# Designing a nanobody against the flagellar protein FlhE

The target is the flagellar protein FlhE from Pseudomonadaceae, possibly a single domain of it.

Target sequence: MPGRERASVPLQPPDLARERRLAEVRWRFSLAPSAQVRAWLCHPQRCIELPHNWGRSDALTGLDAGQPLWFRFRLAPRAEPQPVGAIELIVEYR

Starting nanobody, numbered sequentially along the chain: QVQLVESGGGLVQAGGSLRLSCAASGSISGDYFMGWYRQAPGKQRELVAAISSDGIAVYADSVKGRFTISRDNAKNTVYLQMNSLKPGDTAVYYCNLFIERDFRPKQYWGQGTQVTVSS

All structures and binding outcomes here are predicted by computation, and none has been measured.

## Candidate 1

The binder takes two substitutions, Phe33 to Tyr in CDR1 and Asp54 to Asn in CDR2. By the score, the candidate is about level with the starting nanobody, which remains the working design.

Tyr33 rests against the target's Ser8 and Val9 just as Phe33 does, so its added hydroxyl appears to offer little. Neither Asp54 nor its uncharged counterpart Asn makes a lasting contact with the target.

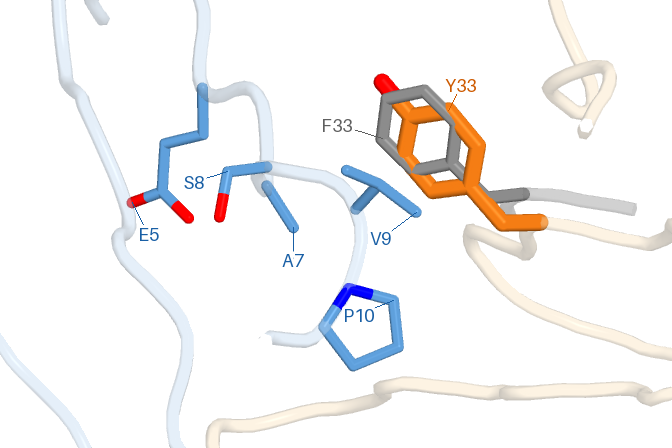
Phe33 to Tyr near target Ala7, Ser8, Val9 and Pro10, with the old side chain in gray, the new one in orange and target residues in blue. These views use one predicted model apiece and draw its polar contacts as dashes; the discussion ignores those that don't recur across predictions.

## Candidate 2

Changing Asp31 to Leu in CDR1 brings a large predicted gain, and this candidate becomes the working design.

Asp31 only grazes the target's Arg6. Leu31 packs against Glu5, Arg6 and Arg72, all on target strands, and binder Phe33 picks up a contact with target Ala7. Charged residues may seem odd partners for leucine, but glutamate and arginine have hydrocarbon stems beneath their charged tips. Leucine probably covers these stems, which a short, strongly hydrated aspartate does poorly.

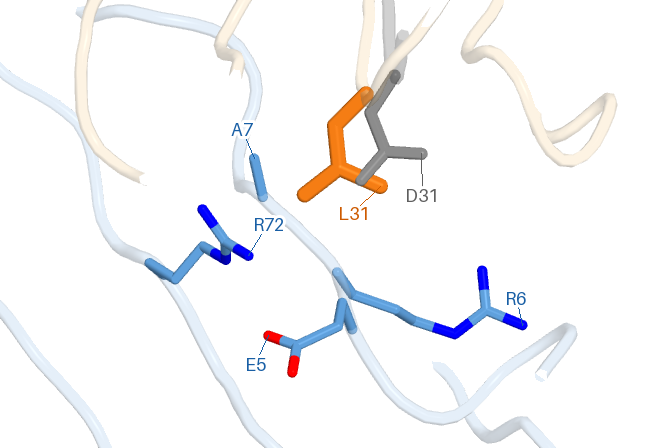
Asp31 to Leu beside target Glu5, Arg6, Ala7 and Arg72.

## Candidate 3

Ile56 in CDR2 becomes Trp. The result is inferior by the score and is set aside.

Ile56 brushes the target's Arg6, whereas Trp56 finds no stable partner. An indole ring can stack on arginine, but this one does not. Its bulk may be awkward here, although the contacts say little about the cause of the loss.

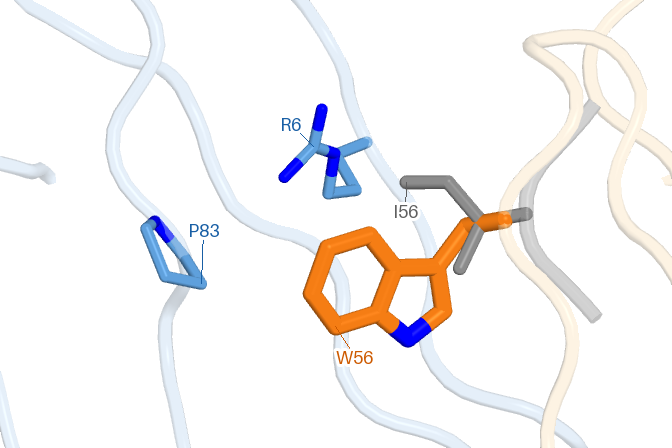
Ile56 to Trp, shown with target Arg6 and Pro83.

## Candidate 4

In CDR3, Phe103 is replaced by Trp, for a large predicted loss. The working design keeps Phe.

Both rings lie against the target's Trp40, Cys42, Cys47 and Arg72, a largely nonpolar patch on its strands. Since the partners are the same, they do not explain the loss. One possibility is that the patch fits a phenyl ring closely and accepts the larger indole only with strain.

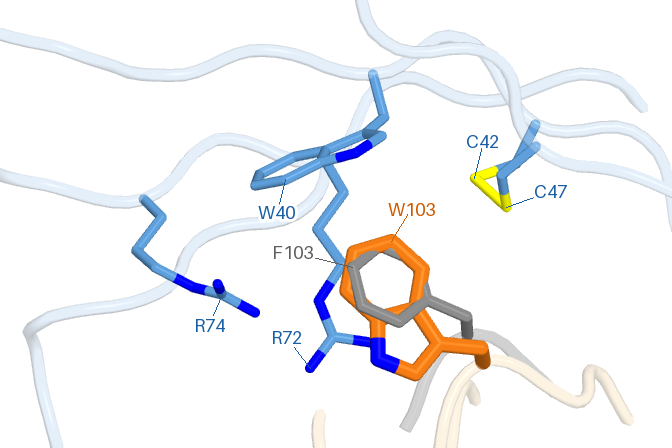
Phe103 to Trp among target Trp40, Cys42, Cys47, Arg72 and Arg74.

## Candidate 5

Phe33 to Tyr returns, this time alone and with Leu31 in place. There is essentially no predicted change, and it is not carried forward.

Phe33 lies along the target from Ala7 to Pro10. Tyr33 keeps the packing on Ser8 and Val9 and forms a hydrogen bond to the Ala7 backbone, but it leaves Pro10. The new bond may merely offset the lost packing and the cost of taking a hydroxyl out of water.

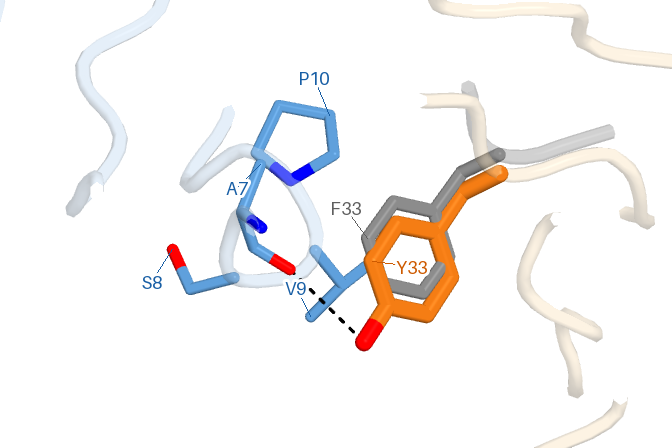
Phe33 to Tyr along target Ala7, Ser8, Val9 and Pro10.

## Candidate 6

With Glu100 changed to Ile in CDR3, the candidate is far inferior by the score and is dropped.

Glu100 packs against the target's Trp70 and Arg72 and forms a salt bridge with that arginine. Ile100 retains only Trp70. Elsewhere, binder Leu31 loses target Glu5, and binder Val58 loses target Val9. The glutamate thus seems to supply a well-placed charge and also to help seat the rest of the nanobody.

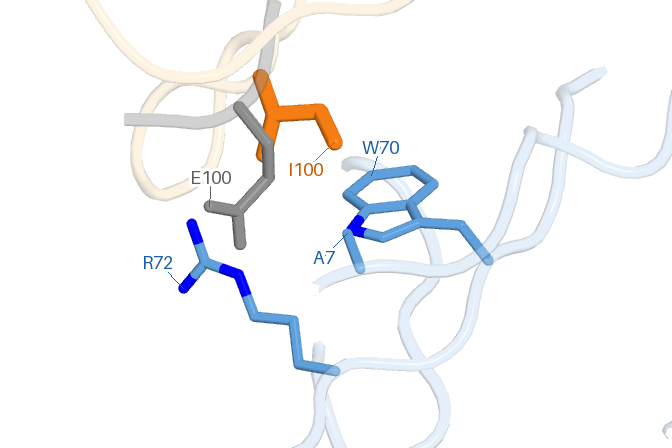
Glu100 to Ile near target Ala7, Trp70 and Arg72.

## Candidate 7

Leu31 to Thr in CDR1 is paired with Asp102 to Asn in CDR3. The predicted loss is large, and neither is kept.

Thr31 gives up leucine's packing on target Glu5, Arg6 and Arg72 and only skims Ala7. Binder residue 102 has a marginal contact with Arg72 as either Asp or Asn. A second short, polar residue at 31 is the likelier cause, but removing a negative charge near Arg72 could contribute.

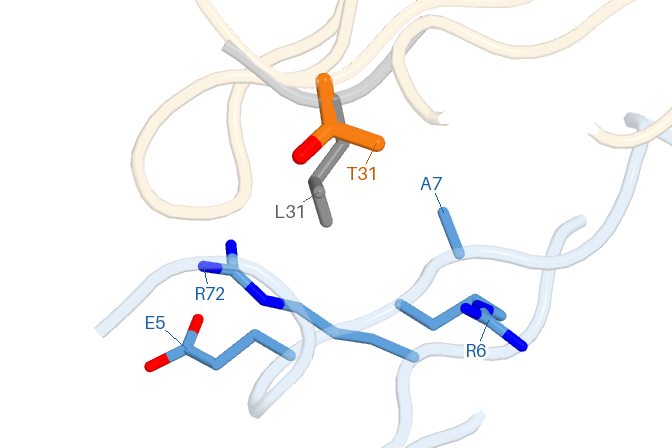
Leu31 to Thr beside target Glu5, Arg6, Ala7 and Arg72.

## Candidate 8

Substituting Leu for Ile56 in CDR2 leaves the score about where it is, so the working design stands.

The faint contact with target Arg6 disappears, and Leu56 makes no steady replacement. That contact evidently counts for little, which suggests that the loss with Trp56 has more to do with the large ring itself.

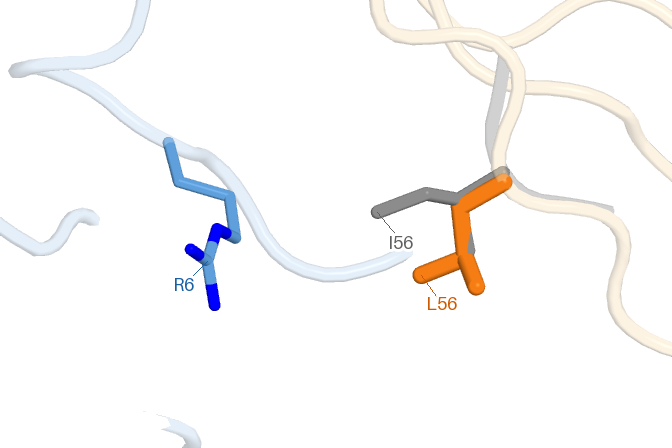
Ile56 to Leu near target Arg6.

## Candidate 9

Phe33 to Val in CDR1 comes together with Ile56 to Arg in CDR2. The candidate is superior by the score, and both substitutions join Leu31 in the working design.

The smaller Val33 releases target Ala7 and Ser8 but keeps Val9 and Pro10, nonpolar loop residues that suit its branched side chain. Binder Ala50 now reaches Val9 too, perhaps because the ring is out of the way. Arg56 packs against target Arg6 despite their like charges. Arginines can stack their flat ends, and the nearby binder Asp54 may soften the repulsion. Neither substitution is tested alone, so the credit belongs to the pair.

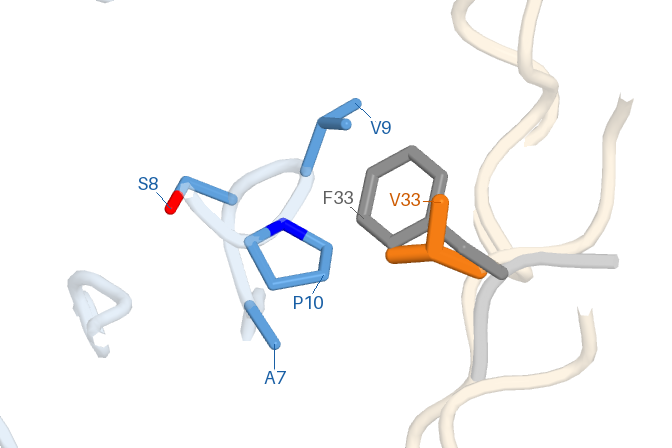
Phe33 to Val along target Ala7, Ser8, Val9 and Pro10.

## Candidate 10

Val33 becomes His in CDR1, and Glu100 becomes Asp in CDR3. Together they give a large predicted loss and are discarded.

His33 hydrogen-bonds to the target backbone at Ala7 and Val9 and packs from Ala7 to Val9, but leaves Pro10. Asp100 keeps the packing and salt bridge of Glu100, adding a hydrogen bond to target Trp70 and a backbone hydrogen bond with Arg72. Meanwhile, binder Ala50 loses target Val9, and binder Asp54 loses target Arg6. More hydrogen bonds do not guarantee a gain, since each replaces a bond to water.

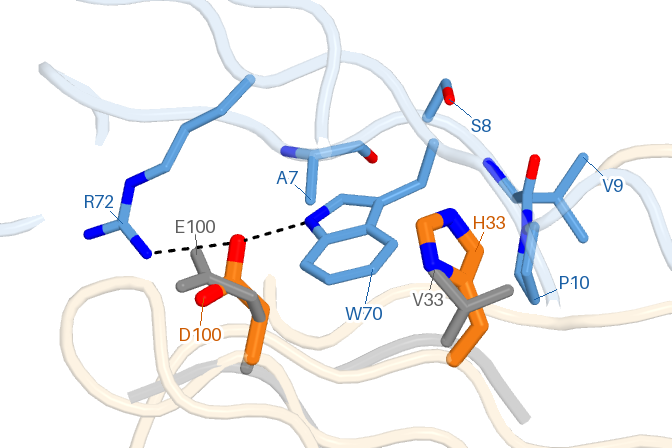
Val33 to His and Glu100 to Asp, with target Ala7 through Pro10, Trp70 and Arg72.

## Candidate 11

Glu100 to Asp is now made alone. It is far inferior by the score, and Glu100 stays.

Asp100 again holds the salt bridge to target Arg72 and adds hydrogen bonds with Trp70 and Arg72, so the contacts offer no obvious explanation. Aspartate is one methylene shorter and may force CDR3 into a less comfortable position. Taken with Ile100, this suggests that both charge and reach matter. It also means that His33 need not be responsible for the previous loss.

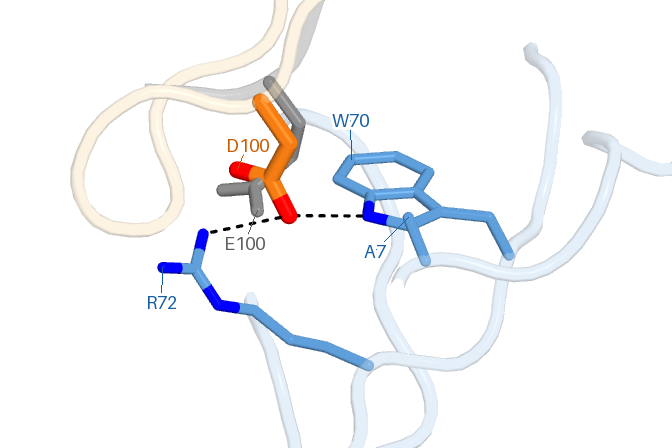
Glu100 to Asp near target Ala7, Trp70 and Arg72.

## Candidate 12

A large predicted loss follows the change of Phe103 to Met in CDR3, which is not adopted.

Met103 still touches target Trp40 and Cys47 but loses Cys42 and Arg72. Binder Leu31 and Glu100 also stop packing on Arg72, suggesting that the phenyl ring helps hold this arginine where they can use it. Flexible methionine and bulky tryptophan both fall short, so shape appears to matter beyond hydrophobicity.

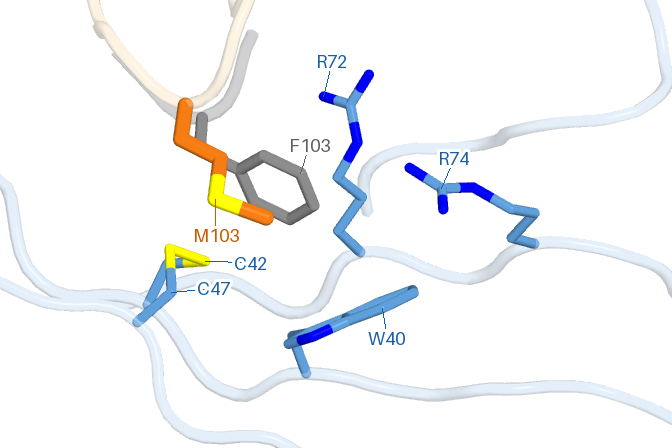
Phe103 to Met among target Trp40, Cys42, Cys47, Arg72 and Arg74.

## Candidate 13

Two CDR3 substitutions are combined, Glu100 to Asp and Pro105 to Leu. The candidate is inferior by the score, leaving the working design unchanged.

Asp100 keeps the salt bridge to target Arg72 and hydrogen-bonds to Trp70. Leu105 retains proline's partners, target Pro44 and Trp70, and extends to Pro68, while binder Val33 loses target Pro10. The loss is milder than with Asp100 alone, so the two changes may interact within the loop.

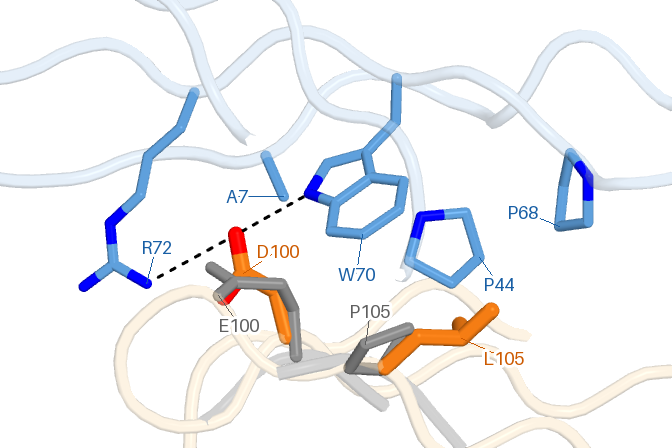
Glu100 to Asp and Pro105 to Leu, with target Ala7, Pro44, Pro68, Trp70 and Arg72.

## Candidate 14

Phe98 in CDR3 is changed to Leu. The predicted loss is large, and Phe98 is retained.

Phe98 packs against both Pro10 in a target loop and Trp70 on a strand, and a flat aromatic face suits both rings. The Leu98 variant cannot be placed reliably on the target, so its contacts are unknown. Leucine may be too small to span the two.

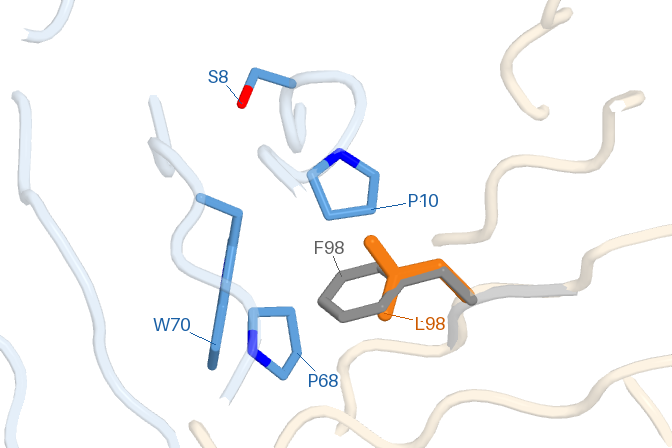
Phe98 to Leu, with the variant laid onto the earlier design's pose, near target Ser8, Pro10, Pro68 and Trp70.

## Candidate 15

Val33 to His in CDR1 accompanies Pro105 to Leu in CDR3. This pair proves far inferior by the score and is not kept.

His33 packs on target Ala7, Ser8 and Val9 and hydrogen-bonds to their backbone, again at the expense of Pro10. Leu105 keeps target Trp70 but exchanges Pro44 for Pro68. Binder Glu100 gains target Ala7, and binder Asp54 loses target Arg6. The interface seems to shift, and the loss cannot be assigned to either substitution.

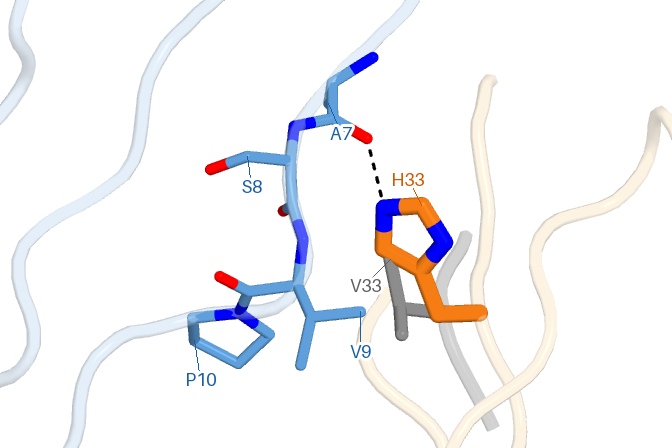
Val33 to His along target Ala7, Ser8, Val9 and Pro10.

## Candidate 16

Here Val58 becomes Thr in CDR2, and Pro105 becomes Leu in CDR3. The outcome is a large predicted loss, so both are left behind.

Val58 packs on target Val9, which Thr58 hardly reaches. Leu105 contacts target Pro44, Pro68 and Trp70, and Tyr37 in the binder framework gains a hydrogen bond to the backbone of target Pro10. These additions do not make up for whatever the pair costs.

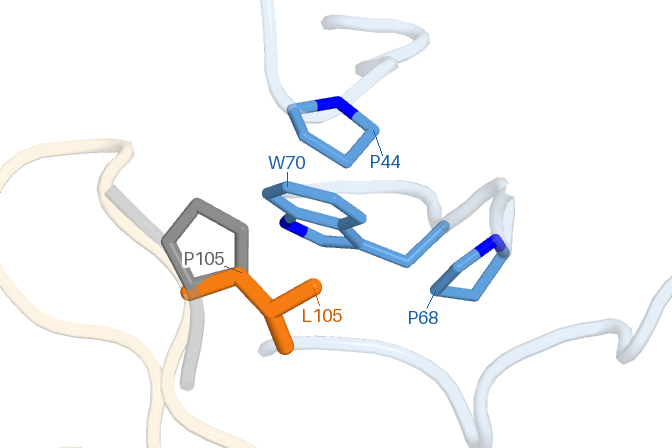
Pro105 to Leu beside target Pro44, Pro68 and Trp70.

## Candidate 17

On its own, Pro105 to Leu in CDR3 is far inferior by the score. The working design keeps its proline.

Pro105 sits against target Pro44 and Trp70, while the leucine variant yields no trustworthy binding arrangement. Proline restricts the backbone and may hold CDR3 in a shape that presents its other side chains well. That would fit the losses in every Leu105 candidate, even those where leucine touches more of the target.

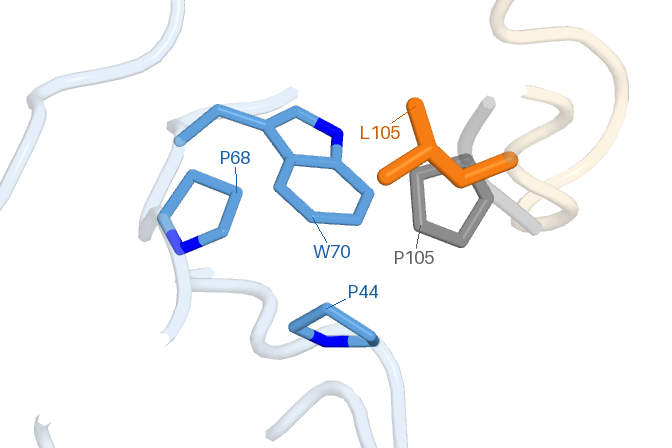
Pro105 to Leu, shown with target Pro44, Pro68 and Trp70.

## Candidate 18

Val58 to Thr in CDR2, made alone, gives no appreciable predicted change and is not taken up.

Threonine has valine's shape with a hydroxyl in place of one methyl, and the packing on target Val9 fades to a light touch. That contact appears dispensable, which points to Leu105 as the main source of the loss in candidate 16.

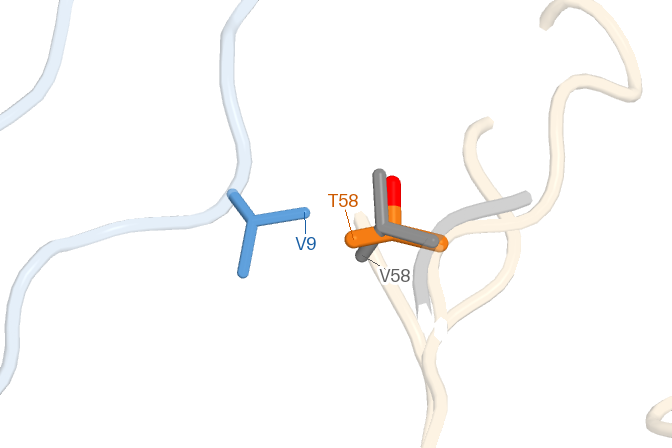
Val58 to Thr near target Val9.

## The final design and what FlhE wants from a binder

The best design is candidate 9, carrying Asp31 to Leu, Phe33 to Val and Ile56 to Arg. It is far superior to the starting nanobody by the score, and its interface is predicted with confidence.

Final sequence: QVQLVESGGGLVQAGGSLRLSCAASGSISGLYVMGWYRQAPGKQRELVAAISSDGRAVYADSVKGRFTISRDNAKNTVYLQMNSLKPGDTAVYYCNLFIERDFRPKQYWGQGTQVTVSS

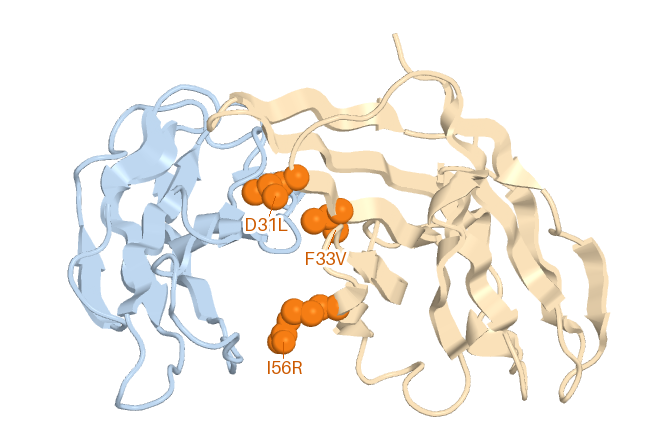
The whole final complex, with the target in pale blue, the binder in pale orange and side chains that differ from the start as orange spheres.

The predictions favor an intact CDR3 core around the target's Trp70 and Arg72. Binder Phe98 provides an aromatic face for Pro10 and Trp70, and Glu100 provides a negative charge with the reach to meet Arg72 comfortably. Phe103 fits the patch of Trp40, Cys42, Cys47 and Arg72, while the rigid Pro105 rests on Pro44 and Trp70.

The predicted gains come from the side facing the target's Glu5 to Pro10. Binder position 31 favors the nonpolar leucine, which covers the stems of Glu5, Arg6 and Arg72. Val33 and Arg56 are favored as a pair, with valine on target Val9 and Pro10 and arginine against target Arg6, which also forms a salt bridge with binder Asp54. Position 58 tolerates Val or Thr. Binder Tyr37, Gln44, Gln107 and Trp109 extend the modelled interface to target Gln12 and Asp15, though their importance is untested.

The predictions argue against short polar residues at binder position 31, tryptophan at 56, and even conservative replacements at 98, 100, 103 and 105. They favor close-fitting side chains over extra hydrogen bonds or added bulk.